Fitting a minibinder to a GCN5-related N-acetyltransferase

The surface this binder covers is mostly helical, with glutamates at one end, aromatic and aliphatic side chains around a glycine in the middle, and a lysine-bearing loop at the other end. It belongs to a GCN5-related N-acetyltransferase from Leadbetterella byssophila.

Target sequence: MKLALEKFTFDDFPLYYSLVSNETVMKGISYGALGQEEAEIRFGKLLYNSNLHKNFGFYKFLDLENNDFLGFGKLEIEQLGDEQAELGYIIVPEHWRKGLGTKLSKLLVEKAIEDGLVHTLYAIIDPNNEASRKILKKCGFVFKGYQNLDGAQVEVLERKLFNQVR

The starting minibinder, 84 residues long: NLSDEEIREAGDADLVAWSFKLLQDPNISEELREFAKDMFRNIVKRYDREKLIKILEEGAELSNGSEEFYEELLKILEEELKKR

Structure prediction before any mutation:
């Protein structure tokens, strides 16, 4: 595998929609699959957010040797100057149980460290999502607490970042 | 190679192309239509007029945007610039 991260373009909506409309895929990431109109709105927000800075946004996760779409990942800020970013990911079901969630999460953490633009990463998961908790802990995230998000309890994990060069 | 500014401009042209695709679908809801226009308004805040025209033109080319919707977005561009 030659793993790569590439930002979404407007032509990628069918690829994005294939993930976010899938109930099995979305069970562990958010509450329910998206209908087409909600997905269209979120895709526009995704494109806008990805253009805030070259080092933040939403990425296709690709295997360049096989021309496979493996999933997507994100390093999301709300605005320039934010001191923290949200890390998130989805792996397509055809590629589950191959360690790709861990690989993607490590790539995103490494990217955030190399860019040096935020000091903290956080992740938001369903409290019952033990698989994602294990992946995030392997990537150095620690439990921070619970929050209410859109009427549901969510679990927040956090990783502080340190520059290696001094 | 492209500068960081040129990469961002290309990405915003891509976002404008998405606005064209939404507006050109006759079956979209009024909420989605207004969302597509608001997406474009947020881009107008980022650039001067000359760059906005180039971004709008590129987004139209990418999406095969119609003259009707090009003029509609151009009108929004001019209205937003008067507010600045």
């Amino acid at each position: 595998m030659k793993l790569a991260l590439e930002k979404f373009t407007f032509d990628d909506f069918p690829l994005y929609y294939s993930l976010v409309s899938n109930e099995t895929v979305m069970k562990g990431i958010s509450y329910g699959a998206l209908g087409q109109e909600e997905a269209e709105i979120r895709f526009g927000k995704l494109l806008y957010n990805s253009n805030l800075h070259k080092n933040f946004g939403f990425y296709k996760f690709l295997d360049l040797e096989n021309n496979d779409f493996l999933g997507f990942g994100k390093l999301e800020i709300e605005q320039l100057g934010d001191e923290q970013a949200e890390l998130g990911y989805i792996i397509v079901p055809e590629h589950w149980r191959k360690g790709l969630g861990t690989k993607l999460s490590k790539l995103l953490v490494e990217k955030a460290i190399e860019d040096g633009l935020v000091h903290t990463l956080y992740a938001i998961i369903d409290p019952n999502n033990e698989a994602s908790r294990k992946i995030l802990k392997k990537c150095g995230f620690v439990f921070k607490g619970y929050q209410n998000l859109d009427g549901a309890q969510v679990e927040v994990l956090e990783r502080k970042l340190f520059n290696q060069v001094r | 190679n492209l500068s960081d500014e040129e990469i961002r401009e290309a990405g915003d042209a891509d976002l404008v192309a998405w606005s064209f695709k939404l507006l050109q679908d006759p079956n979209i809801s009024e909420e989605l239509r207004e969302f597509a226009k608001d997406m474009f308004r947020n881009i107008v805040k980022r650039y001067d007029r000359e760059k906005l025209i180039k971004i709008l033109e590129e987004g139209a080319e990418l999406s095969n945007g119609s003259e009707e919707f090009y003029e509609e977005l151009l009108k929004i561009l001019e209205e937003e610039l008067k507010k600045r």

All structures and binding effects here are computed, and none has been measured. Each step edits the incumbent, the best design so far, and its edits are carried forward only if the result outperforms it. Residues belong to the binder unless marked as the target's.

Q: D12 hydrogen-bonds to target N51, and L15 rests against target G44, L47 and Y48. What does D12E+L15F do?

A: It is predicted to be severely damaging, and no reliable binding arrangement emerges. Phenylalanine may be too bulky here, though either edit could be responsible.

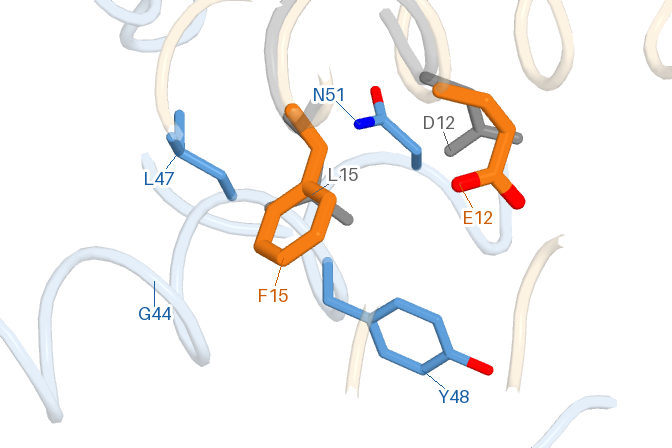
D12E+L15F near target G44, L47, Y48 and N51, with old side chains gray, new ones orange and target residues blue. Throughout, dashed lines are the polar contacts of just the one model drawn; only those that persist from model to model count as bonds in the text.

Q: R46 lies against target Y48 and hydrogen-bonds to it, while D12 bonds to target N51. How does D12Q+R46Y fare?

A: It underperforms in silico. Y46 preserves both interactions with target Y48, but Q12 touches target N51 without a hydrogen bond, and W18 leaves target F10. Those losses may explain the drop.

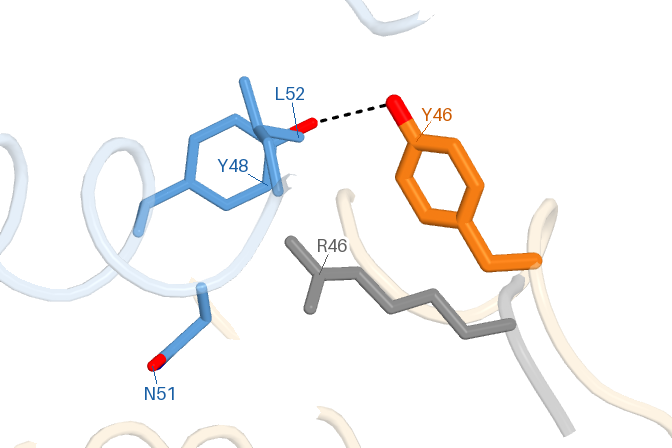
R46Y beside target Y48, N51 and L52.

Q: K21 leans on target F10, and M39 covers target G44. What about K21W+M39H?

A: The modelled interaction gets much weaker. Both new rings merely graze the target, and L15 loses target G44. Flexible chains probably fit these spots better.

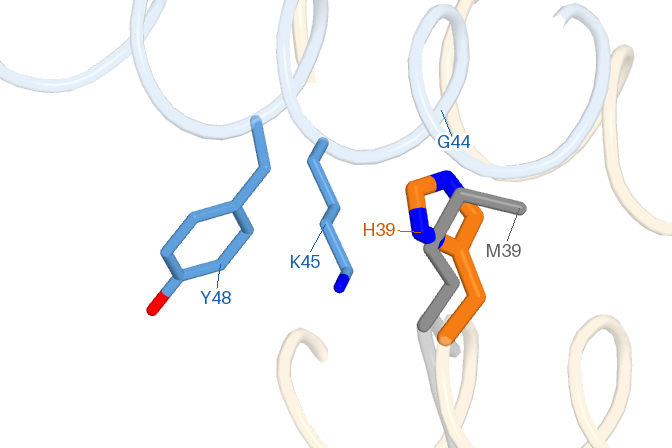
M39H with target G44, K45 and Y48.

Q: W18 contacts target F10, F13, E40, F43 and L47, and hydrogen-bonds to that glutamate's backbone. Nearby on the first helix, L15 meets target G44, L47 and Y48. What happens with L15M+W18L?

A: The design underperforms badly in silico, with no dependable pose. Leucine has neither tryptophan's broad ring nor its hydrogen-bond donor, a plausible cause, although L15M may contribute.

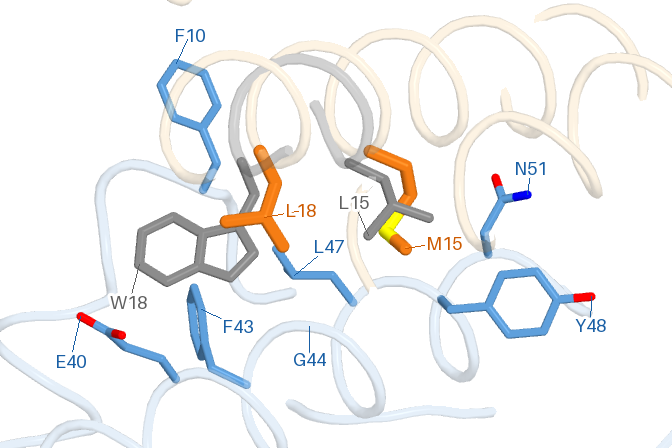
L15M+W18L among target F10, E40, F43, L47 and Y48.

Q: On the second helix, F35 spans target I41, G44 and K45, while R46 meets target Y48. What comes of F35M+R46Y?

A: The predicted damage is large. M35 retains only target I41, Y46 just brushes target Y48 and L52, and D14 loses its hydrogen bond to the target. Methionine likely covers this stretch less well than a flat ring.

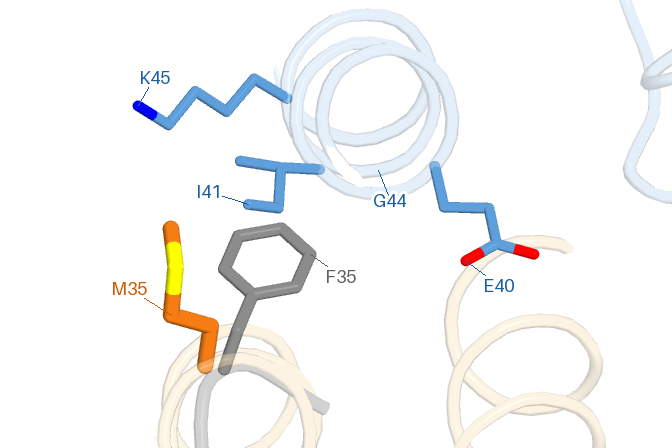
F35M opposite target E40, I41, G44 and K45.

Q: R8 skims target N51, while D14 touches target T9 and F10 and hydrogen-bonds to the latter's backbone. How does R8F+D14N compare?

A: It outperforms the incumbent in silico and replaces it. F8 settles against target N51, H53 and K54, its backbone hydrogen-bonding to that asparagine, and N14 keeps the aspartate's contacts. D4's packing against target K54 and G11's bond to target N51 disappear. The ring's added coverage may drive the gain, but neither edit is tested alone.

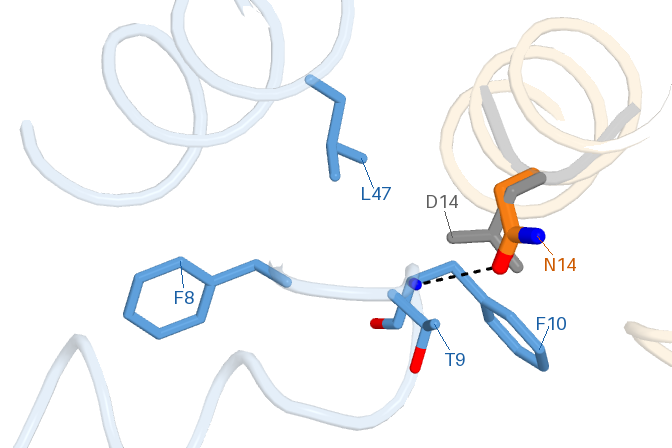
D14N beside the target's F8, T9, F10 and L47.

Q: L22 sits against target E40, and I43 has no lasting target contact. What does L22A+I43L bring?

A: A much weaker modelled interaction. L43 reaches target Y48, but A22 loses contact, and W18 leaves target F13 and shifts its hydrogen bond from target E40's backbone to its side chain. L22 may help seat the tryptophan.

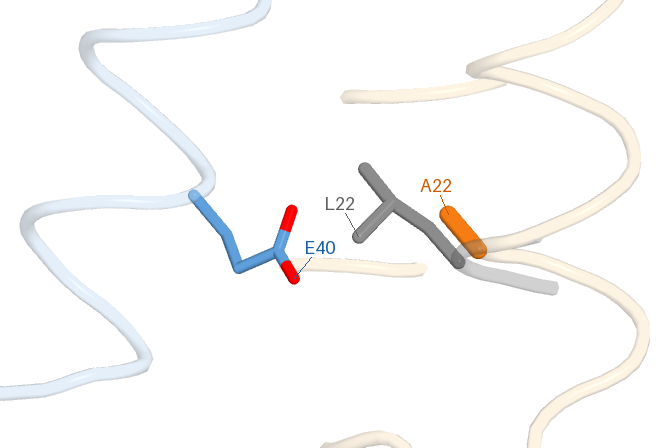
L22A next to target E40.

Q: F8 now lies along target N51, H53 and K54, and A17 touches target F10. What about F8H+A17Y?

A: This step is predicted to be highly damaging, leaving no trustworthy pose. Tyrosine may overcrowd alanine's space, and histidine may be a poor, more polar stand-in for phenylalanine.

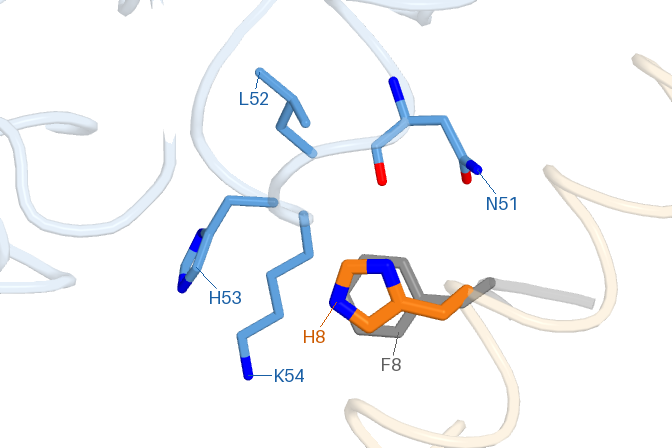
F8H by target N51, L52, H53 and K54.

Q: N14 and A17 both contact target F10. What follows from N14Y+A17R?

A: It falls far behind the incumbent in silico. The binder shifts: Y14 meets target F10, F43 and L47 without the backbone hydrogen bond, R17 finds no stable partner, and W18 slides toward target I41 and G44. Tyrosine seems to compete for the tryptophan's site.

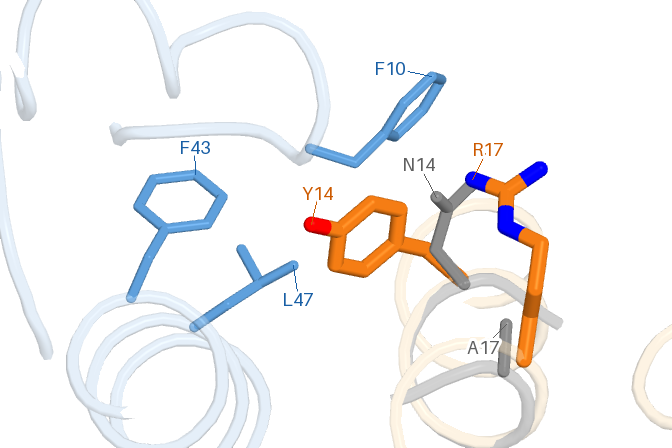
N14Y+A17R near target F10, F43 and L47, with the old binder laid onto the new pose.

Q: N14S+I43F changes the asparagine against target T9 and F10, plus the unengaged I43. How does it do?

A: The modelled interaction gets weaker. S14 still bonds to target F10's backbone but loses the surrounding packing, and the binder's F43 stays unengaged. The hydrogen bond alone is probably not enough.

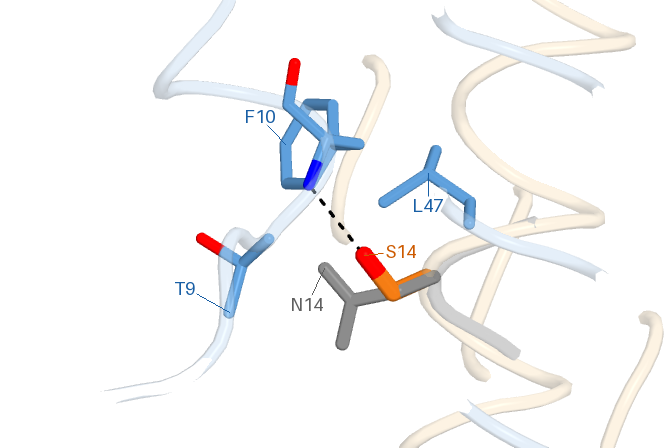
N14S with target T9, F10 and L47.

Q: N14 and W18 hydrogen-bond to the target backbone at F10 and E40, respectively. What is the effect of N14L+W18Y?

A: A large predicted loss. Y18 keeps its bond but misses target F13, L14 hardly reaches target F10, and L62 on the third helix loses that ring. Leucine's lack of a polar group and tyrosine's smaller ring could both matter.

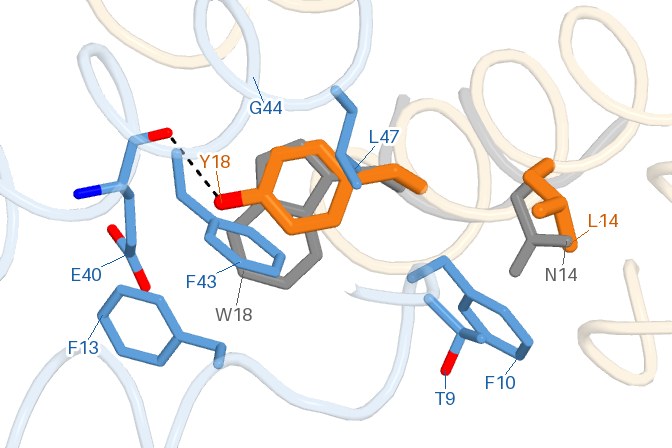
N14L+W18Y amid target T9, F10, F13, E40 and F43.

Q: I7 makes only glancing contact with target N51, and M39 rests on target G44. Where does I7Y+M39L land?

A: It is predicted to be advantageous and becomes the incumbent. Y7 hydrogen-bonds to target K7 and lies against target K54, while L39 still covers target G44. Tyrosine plausibly suits these lysines, offering a hydroxyl for an amine and a ring for a hydrocarbon stem, though leucine may share the credit.

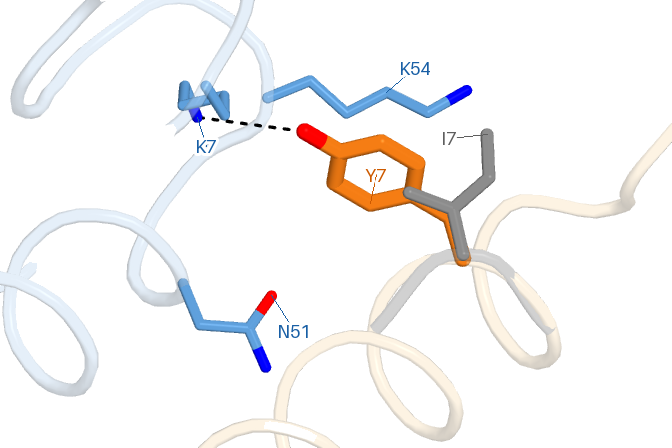
I7Y near target K7, N51 and K54.

Q: L22 contacts target E40, while R46 now only brushes target N51. What about L22F+R46Q?

A: It underperforms by a wide margin in silico. Q46 grazes target Y48 and F22 keeps target E40, but W18 loses both that glutamate and target F13. As with alanine, replacing L22 appears to unseat the tryptophan.

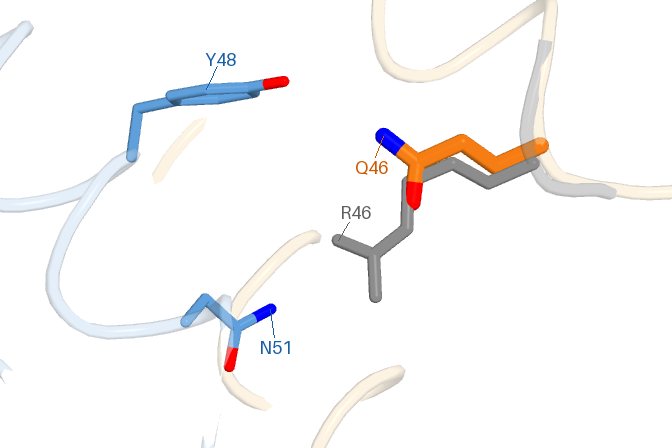
R46Q beside target Y48 and N51.

Q: F8 covers target N51, H53 and K54, and I43 still has no regular partner on the target. How does F8K+I43T turn out?

A: It underperforms the incumbent in silico. K8 hydrogen-bonds to target N51 but gives up the ring's packing, and T43 remains out of contact. Y7 gains a bond to the backbone of target S50, yet the extra polar contacts apparently cannot replace the lost coverage.

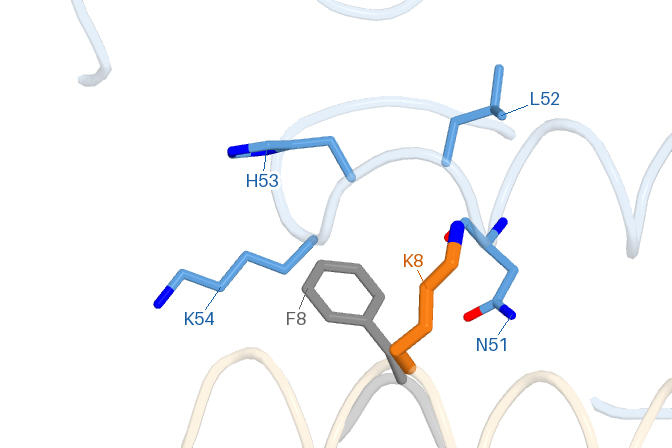
F8K near target N51, L52, H53 and K54.

Q: L32 nestles among target E37, E40 and I41, and L39 covers target G44. What do the positive charges of L32R+L39K do?

A: The modelled interaction becomes far weaker. R32 forms salt bridges with both glutamates, but S29 loses its backbone bond to target E37, and K39 leaves the glycine to skim target K45 and Y48. Lost nonpolar packing and repulsion between the lysines may outweigh the bridges.

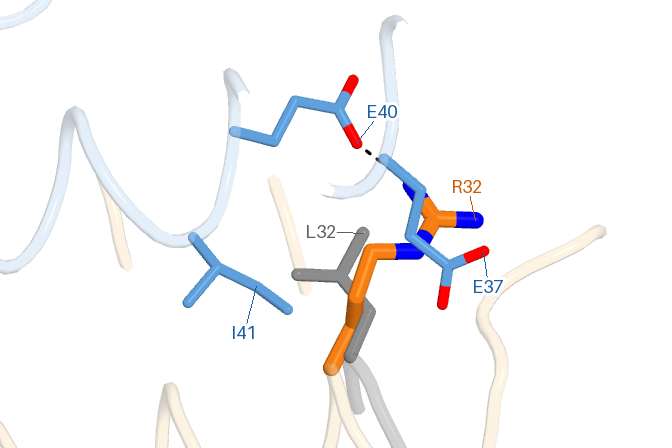
L32R facing target E37, E40 and I41.

Q: A17 touches target F10, and L39 lies over target G44. What results from A17G+L39S?

A: Heavy predicted damage. G17 scarcely meets target F10, S39 has no lasting contact, and N42 loses target Y48. Both replacements are probably too small to fill their spaces, and glycine may also loosen the helix.

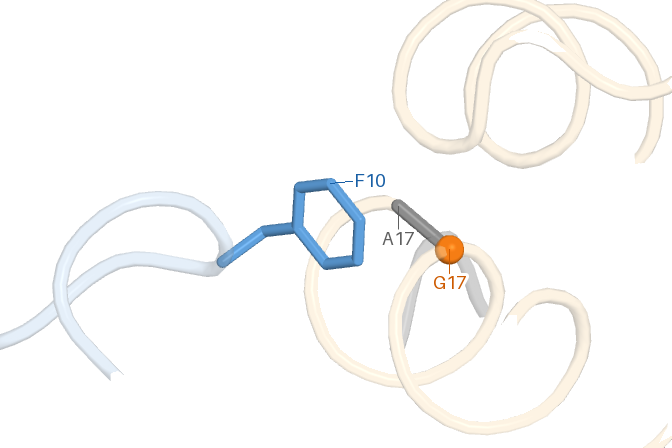
A17G beside target F10.

The best design overall carries I7Y+R8F+D14N+M39L. It far outperforms the starting minibinder in silico, and its interface is predicted with confidence.

Final sequence: NLSDEEYFEAGDANLVAWSFKLLQDPNISEELREFAKDLFRNIVKRYDREKLIKILEEGAELSNGSEEFYEELLKILEEELKKR

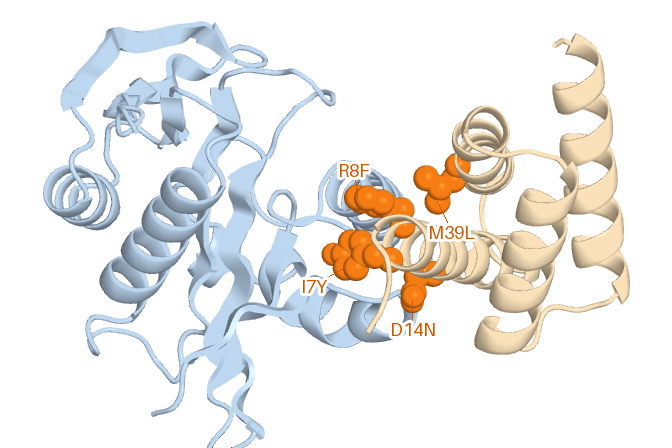
The final complex, with the target pale blue, the binder pale orange and the side chains of I7Y+R8F+D14N+M39L as orange spheres.

The predictions favor a binder that centres its first helix on W18, with the ring against target F13, E40, F43 and L47 and a hydrogen bond to the target backbone. Beside it they favor leucines at 15 and 22, a small alanine at 17, and a compact polar residue such as asparagine at 14 that both packs and bonds to target F10's backbone. Aromatic rings at 7 and 8 appear to suit the region around target N51 and K54. On the second helix, nonpolar L32, F35 and L39 cover the target from E37 to K45.

The models argue against crowding target F10 with large residues at 14 or 17, shrinking W18, resizing L22, or placing polar or charged side chains over target G44. Because the edits come in pairs, each single-position preference is an inference. Taken together, they favor keeping close nonpolar packing over trading it for extra hydrogen bonds or salt bridges.